# Reading substitutions in a minibinder against a MaoC-like protein

The target, a bacterial MaoC-like domain-containing protein: MRVFNSVAEVVGCVGEEIGVSEWLSIDQDRINDFADATGDHQWIHIDPARTESELGMSTIAHGFLTLSLVPMLTSQIQTISSVTRGINYGTNKVRFTNMVPVNSRVRAKTKLIEATPKAGGMQLISEVSIEIEGQERPAMVAETVSIVFE

The starting binder, a 94-residue minibinder: GPVSLEDLKEELKELVNEGKEDFDFDDDDDDDDDDDDDDDREFKRFMKMVEIAAYFLDKIEKIEDPEEKQKRLEGLQALLEKARALLDKLKRRR

Folding the sequences together gives this model.
Amino acid sequence: MRVFNSVAEVVGCVGEEIGVSEWLSIDQDRINDFADATGDHQWIHIDPARTESELGMSTIAHGFLTLSLVPMLTSQIQTISSVTRGINYGTNKVRFTNMVPVNSRVRAKTKLIEATPKAGGMQLISEVSIEIEGQERPAMVAETVSIVFE
Amino acid sequence: GPVSLEDLKEELKELVNEGKEDFDFDDDDDDDDDDDDDDDREFKRFMKMVEIAAYFLDKIEKIEDPEEKQKRLEGLQALLEKARALLDKLKRRR
């Protein structure tokens, strides 16, 4: 966990890789909960018997589940103690670059790429990749956009 | 030790002046905005850090709580140290 005491300190780290989260195991229960929450019950995510019999593989996590984990995982990488409010302003790009088999472990890795004053706060753009333990190709690469206020 | 607002104002002024004096006026060429791997990109990053430092100076000056103000001054000092290091790196490449 990297702790910044001010947004100015964060701005000084533009261009730097900030850190990585802890590993998280993505079990079938989590995948099923995400399917229920979103209504995406495609059998390759939720039906282990059919996925094994028809494709010879385990179920896989939704690509959007890996994106949806970003706020929790990145909260383990950095915190800015002076911030009183933050806005998840969106993403610029998202690419789902690899399948995530059930019971894989994933983690987030972040690099701060841009900081710009906006709306009375500071807009921060980070490159976030979701790595899969034991694999070179990440599950996802995204640019996240947030605005933080001191 | 306590960080002085006046000391940080002076450092910012020195960074701006050294940036102007030590870099070529030809940086005004109109079609080099998208160079990926050269000193122009690093200099643009330096100038952005300086711009944001000026923004923080204005906001920090208005802070009334002395403990909060000191924390923000320490962060601004860290930003200015990074900007100084980047400028010094750019000067060594010349």

The site combines a helical patch of the target (V7, A8, E9, V11, G12), the loop after it (V14 to E16), strand residues A115 to P117 and M122, and the terminal E150. The binder presents its second and third helices, initially touching the target through K48, I52, Y55, F56, R72, L79 and K82.

All structures and binding changes here come from a computer model's assessment of each interface, not from measurement. Each variant is compared with the parent sequence, meaning the best design up to that point.

## R45->I

Does R45->I make this binder stickier to the target?

Prediction: No, less sticky. In helix 2, R45 grazes target V14 and G15. Isoleucine grazes only V14, while binder I52 gains contact with target M122. These small shifts do not explain the decline, and the parent sequence stays.

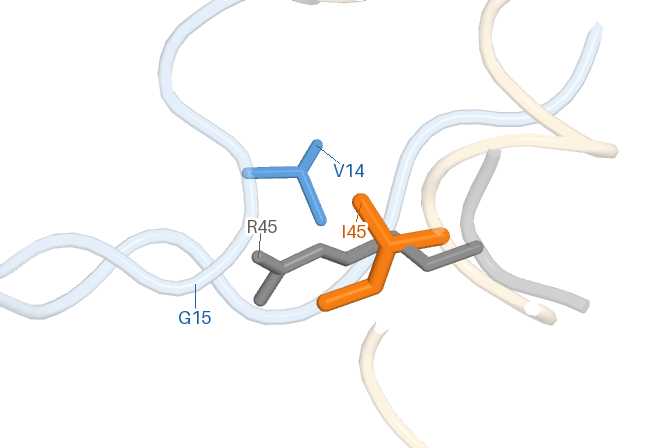
R45->I beside target V14 and G15, with the old side chain gray, the new one orange and target residues blue. Dashes in these pictures mark polar contacts in a single prediction; the text follows the consensus of the predictions, so the two can differ.

## M49->K

Is binding lost with M49->K?

Prediction: No, it is gained, by a large margin. M49, in helix 2, only brushes target G12, whereas lysine hydrogen-bonds to the backbone of V11, G12 and V14. Backbone carbonyls at a helix end often lack partners, so a positively charged donor probably suits this spot.

The gain comes even though binder K48 loses its hydrogen bond to target T116 and binder R45 now lies near the similarly charged target K111. K49 joins the parent sequence.

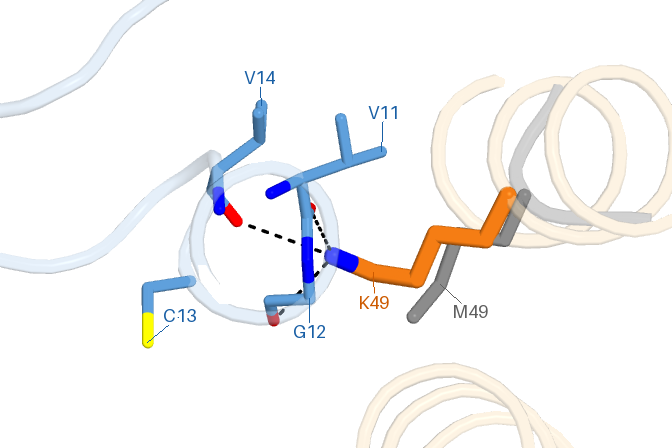
M49->K with target V11, G12, C13 and V14.

## R45->I alongside K49

Should we worry that R45->I might wreck binding now?

Prediction: No, it should enhance it. Isoleucine removes the positive charge near target K111 and rests against V14. Binder K49 loses its hydrogen bond to V11 but settles against G12 and V14.

Relief of a repulsion absent from the starting design may explain why the same substitution now fares differently. I45 is carried forward.

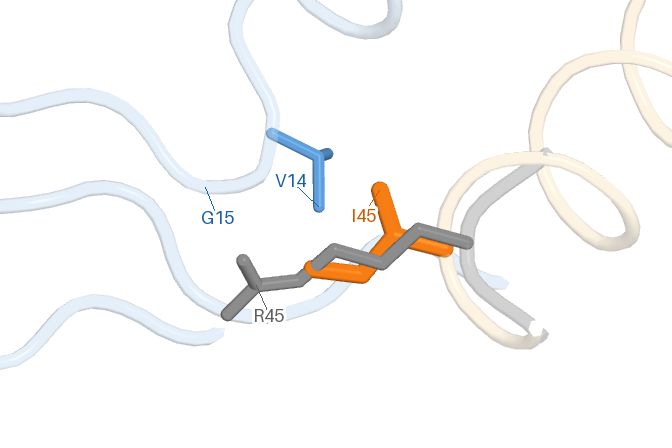
R45->I with target V14 and G15.

## F23->G

Is the F23->G variant a gain, a loss or neutral for binding?

Prediction: Neutral. Neither residue at this binder loop position keeps in touch with the target, so the aromatic ring appears dispensable to the interface. The parent sequence is unchanged.

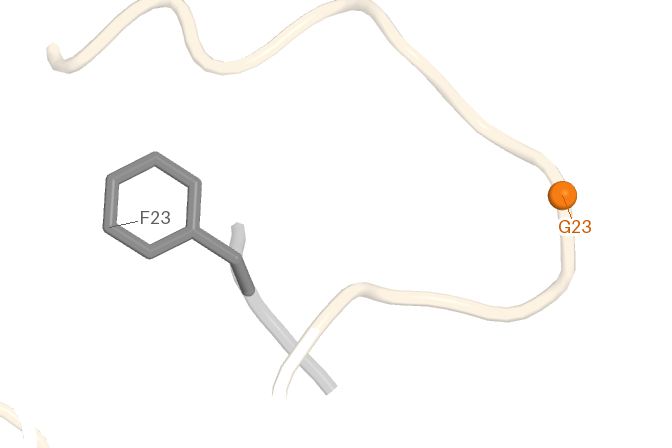
F23->G, with the old binder laid onto the new pose and no target residue near enough to draw.

## Y55->W

Does Y55->W make the binder stickier?

Prediction: No, about equally sticky. Y55, in helix 2, lies against target P117 and M122, both good partners for an aromatic ring. Tryptophan keeps them and reaches G120, but binder I45 loses contact with V14. The changes may offset each other, and tyrosine stays.

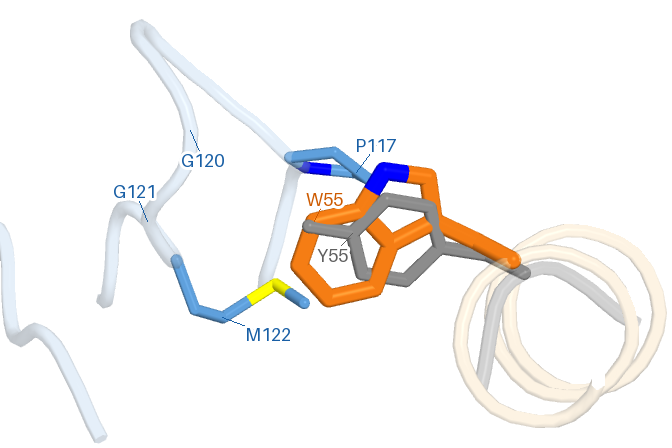
Y55->W with target P117, G120, G121 and M122.

## Y55->W + K82->S

Is binding lost with Y55->W + K82->S?

Prediction: Yes, binding declines. W55 again adds target G120. In helix 3, serine keeps K82's contact with target G12 and hydrogen-bonds to its backbone, but gives up the salt bridge to E16. Binder I45 also loses V14, and L79 loses G12.

Since tryptophan alone is neutral, suspicion falls on the serine or on the combination. Neither substitution is kept.

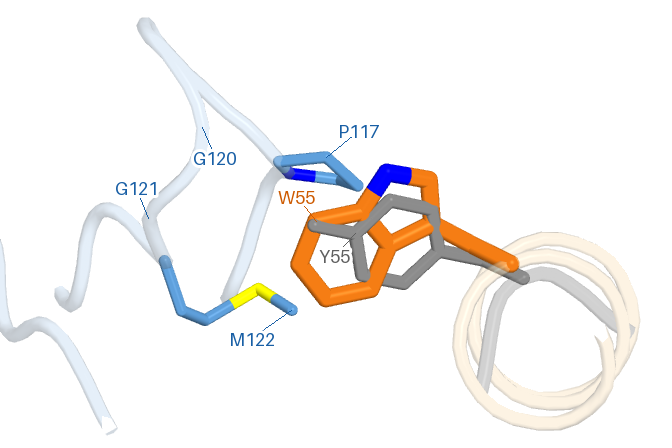
Y55->W, one substitution of the pair, with target P117, G120, G121 and M122.

## D40->K

Is there reason to fear that D40->K will spoil binding?

Prediction: No, it seems to leave binding alone. This helix 2 position has no lasting contact with the target before or after, so the reversed charge presumably finds no partner there. D40 remains.

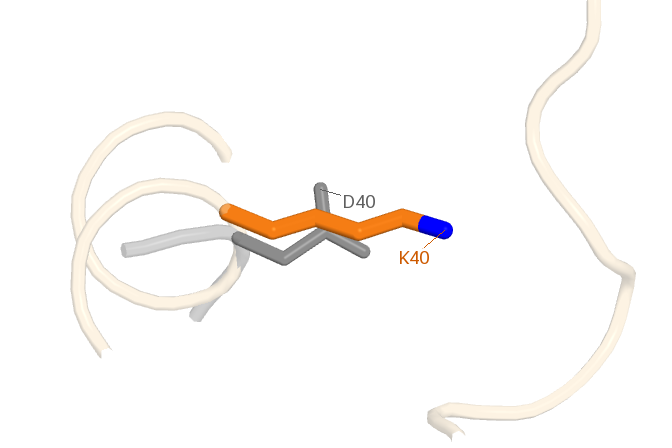
D40->K, with no target residue near enough to draw.

## L76->Y

How should we label L76->Y: gain, loss or neutral?

Prediction: Loss. Both side chains at this helix 3 position merely skim target A8, while binder I52 loses contact with target P117. The bulkier ring may disturb how the binder's helices sit, without adding useful contact. Leucine stays.

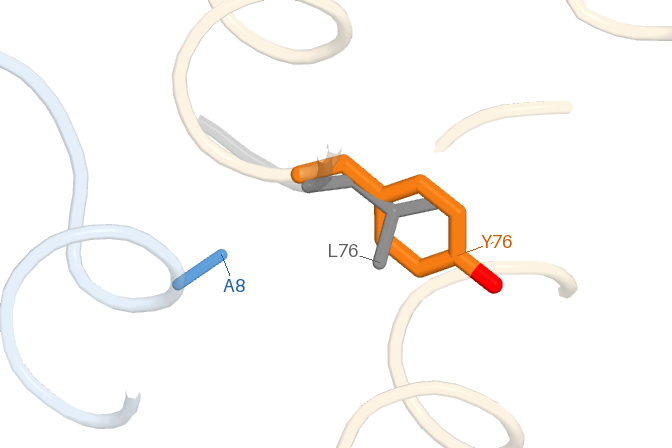
L76->Y beside target A8.

## K82->S

Does K82->S on its own make the binder stickier?

Prediction: No, less sticky. Serine again hydrogen-bonds to the backbone of target G12, but it is uncharged and too short to replace the salt bridge to E16. With the substitution isolated, that charge pair looks more valuable than the new bond. The parent sequence keeps K82.

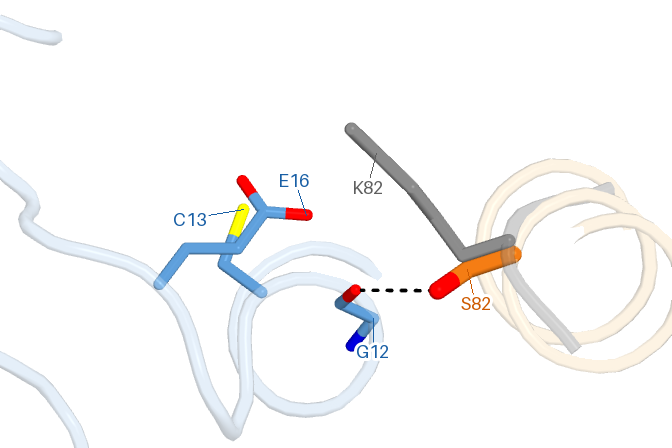
K82->S with target G12, C13 and E16.

## G75->Y

Does G75->Y cost the binder its hold?

Prediction: Yes, binding declines steeply. G75, in helix 3, sits just within reach of target S6, A8 and E9. With tyrosine, the model cannot place the binder reliably, so its contacts cannot be read. Glycine probably permits a close approach that leaves no room for a ring, and it is retained.

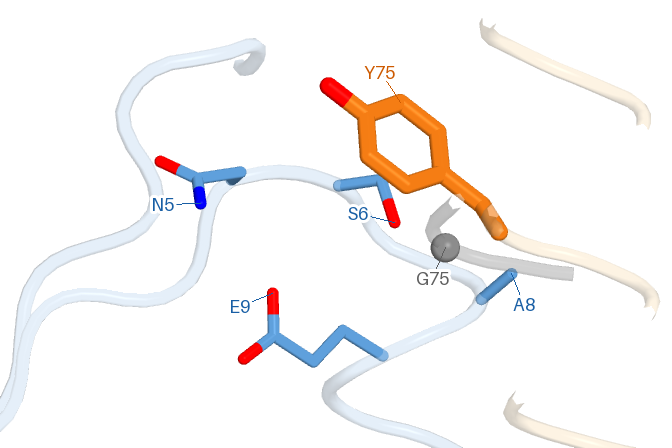
G75->Y with target N5, S6, A8 and E9.

## K49->I

Should we be uneasy about K49->I?

Prediction: Yes, binding is expected to worsen greatly. K49 lies against target G12 and V14 and hydrogen-bonds to their backbone. Isoleucine's side chain cannot donate such bonds, and the binder's placement becomes uncertain.

Methionine also does far worse than lysine here, which suggests that this spot needs a polar tip on a long side chain. K49 stays.

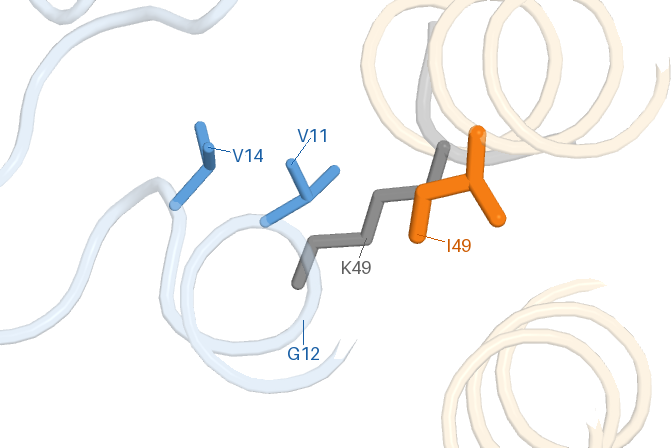
K49->I with target V11, G12 and V14.

## D22->Y

Is D22->Y a gain, a loss or neutral?

Prediction: Neutral. At this helix 1 position, neither aspartate nor tyrosine engages the target, so the added aromatic surface apparently goes unused. It is not adopted.

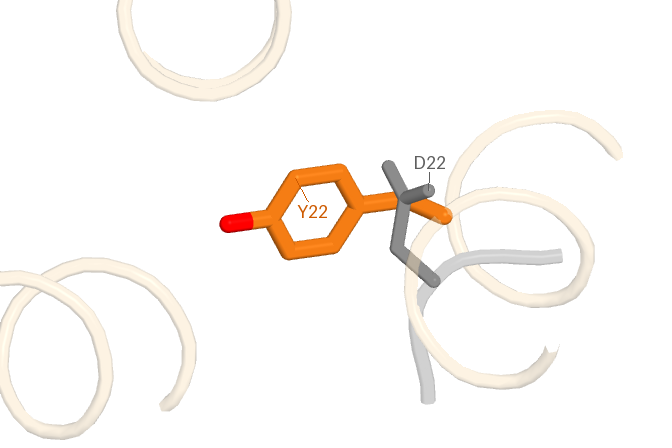
D22->Y, with no target residue near enough to draw.

## V50->L + E68->L

Does V50->L + E68->L make the binder stickier?

Prediction: Yes, stickier. Yet neither position 50 in helix 2 nor position 68 in helix 3 holds a contact with the target, before or after, so the contacts offer no explanation.

Leucine favors helices and might steady the binder's own fold, but that is conjecture. Neither substitution is tested alone, so the credit belongs to the pair, and both enter the parent sequence.

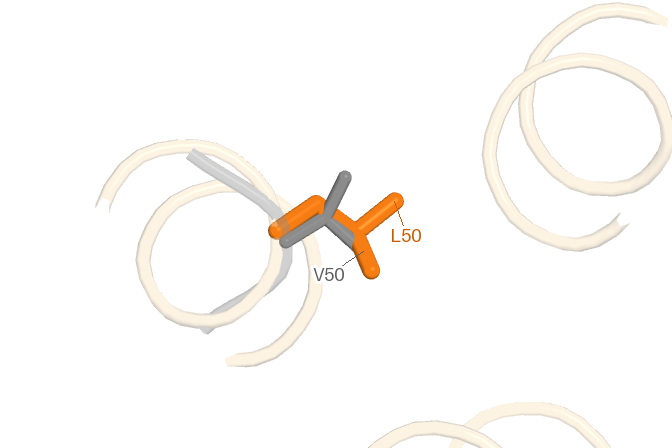
V50->L, one substitution of the pair, with no target residue near enough to draw.

## A78->V

Is binding lost with A78->V?

Prediction: No, it is preserved. In helix 3, valine turns alanine's glancing touch on target E9 into a fuller contact. A little more hydrocarbon against a charged residue probably earns little, and A78 remains.

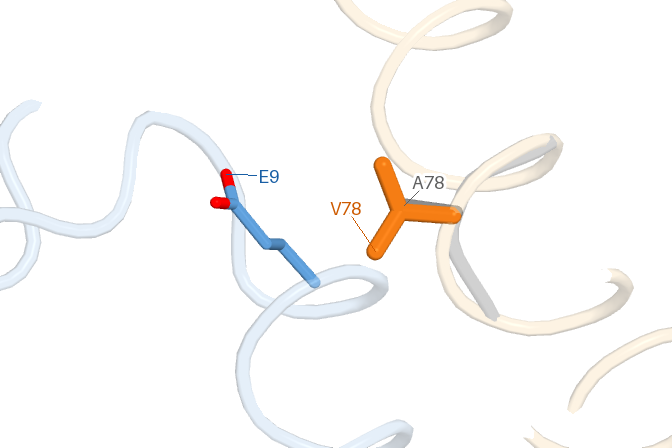
A78->V beside target E9.

## Y55->W alongside L50 and L68

Might Y55->W damage binding in this parent sequence?

Prediction: No, it seems to leave binding alone. Tryptophan again adds target G120 to P117 and M122, this time with no contact lost elsewhere. That weakens the earlier idea of offsetting changes: tyrosine may already cover the useful surface. Y55 stays.

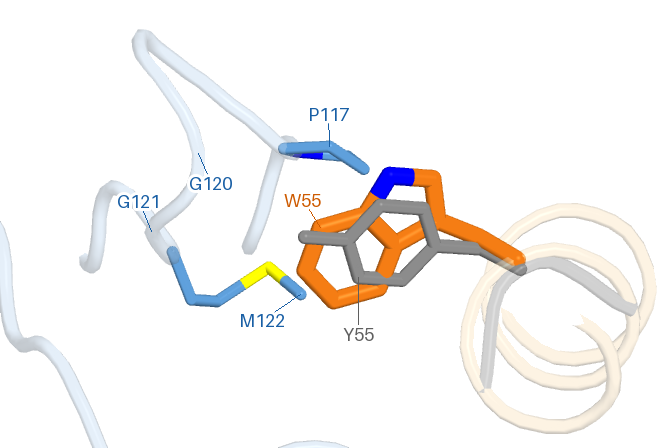
Y55->W with target P117, G120, G121 and M122.

## D28->P

Which label fits D28->P: gain, loss or neutral?

Prediction: Neutral. Proline restricts the backbone, but this position lies in an acidic binder loop and engages the target with neither residue. The parent sequence stands.

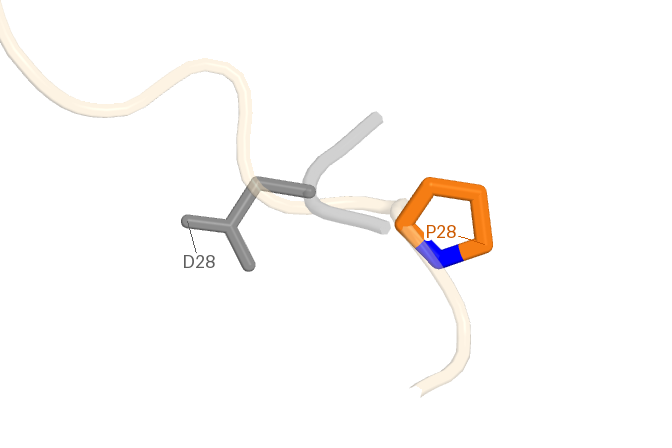
D28->P, with the old binder laid onto the new pose and no target residue near enough to draw.

## K82->S alongside L50 and L68

Does K82->S make this version stickier?

Prediction: No, less sticky. K82 now lies near the positive target R2, so replacing it could relieve some repulsion. But serine once more trades the E16 salt bridge for a backbone hydrogen bond to G12. The attraction to E16 seems to outweigh the repulsion, and lysine is kept.

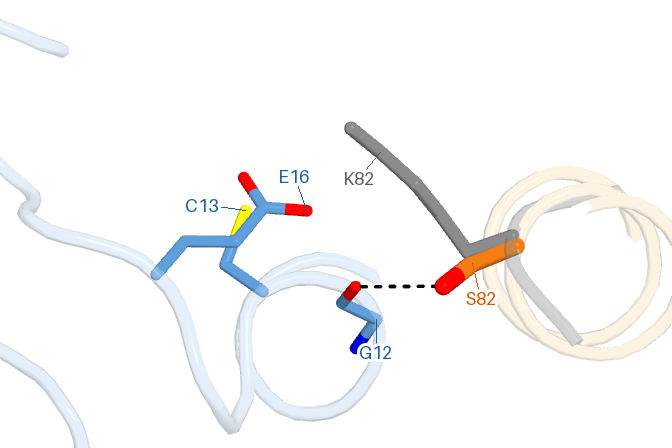
K82->S with target G12, C13 and E16.

## R92->A

Is binding lost with R92->A?

Prediction: No, it is preserved. Near the end of helix 3, neither arginine nor alanine maintains contact with the target, so this charge appears to contribute little. The substitution is not carried forward.

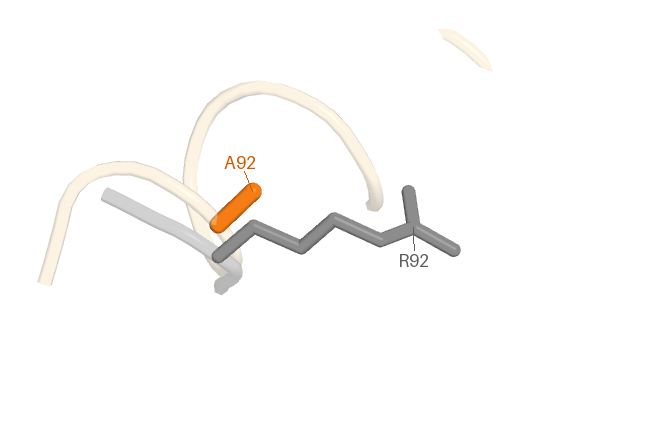
R92->A, with no target residue near enough to draw.

## The resulting design

The best design overall carries R45->I + M49->K + V50->L + E68->L. Its predicted binding is far better than that of the starting binder, and its interface is modelled with confidence.

Its sequence: GPVSLEDLKEELKELVNEGKEDFDFDDDDDDDDDDDDDDDREFKIFMKKLEIAAYFLDKIEKIEDPELKQKRLEGLQALLEKARALLDKLKRRR

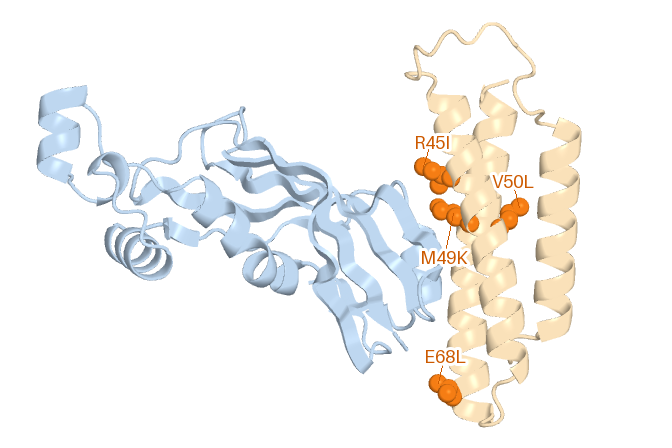
The final complex, with the target pale blue, the binder pale orange and the side chains that differ from the start as orange spheres.

## What this target wants from a binder

Above all, the predictions favor lysine at binder position 49, donating hydrogen bonds to the target backbone at G12 and V14. With it in place, they prefer isoleucine at 45, against V14, to an arginine near target K111. They also favor lysine over serine at 82, where it pairs with target E16, and leucines at 50 and 68 together, for reasons the contacts do not reveal.

Binder I52, F56 and L79 cover the largely nonpolar surface around target V7, A8, V11, A115, P117 and M122. Binder K48 rests on target T116, and binder R72 forms a salt bridge with target E150. None of these binder positions is varied, so their roles rest on the modelled structure alone. At 55, tyrosine and tryptophan serve about equally against P117 and M122.

The predictions argue against a nonpolar side chain at 49, losing the charge at 82, and bulky rings at 76 or especially 75, where helix 3 approaches target A8. Single substitutions away from the interface, at 22, 23, 28, 40 and 92, leave predicted binding about the same.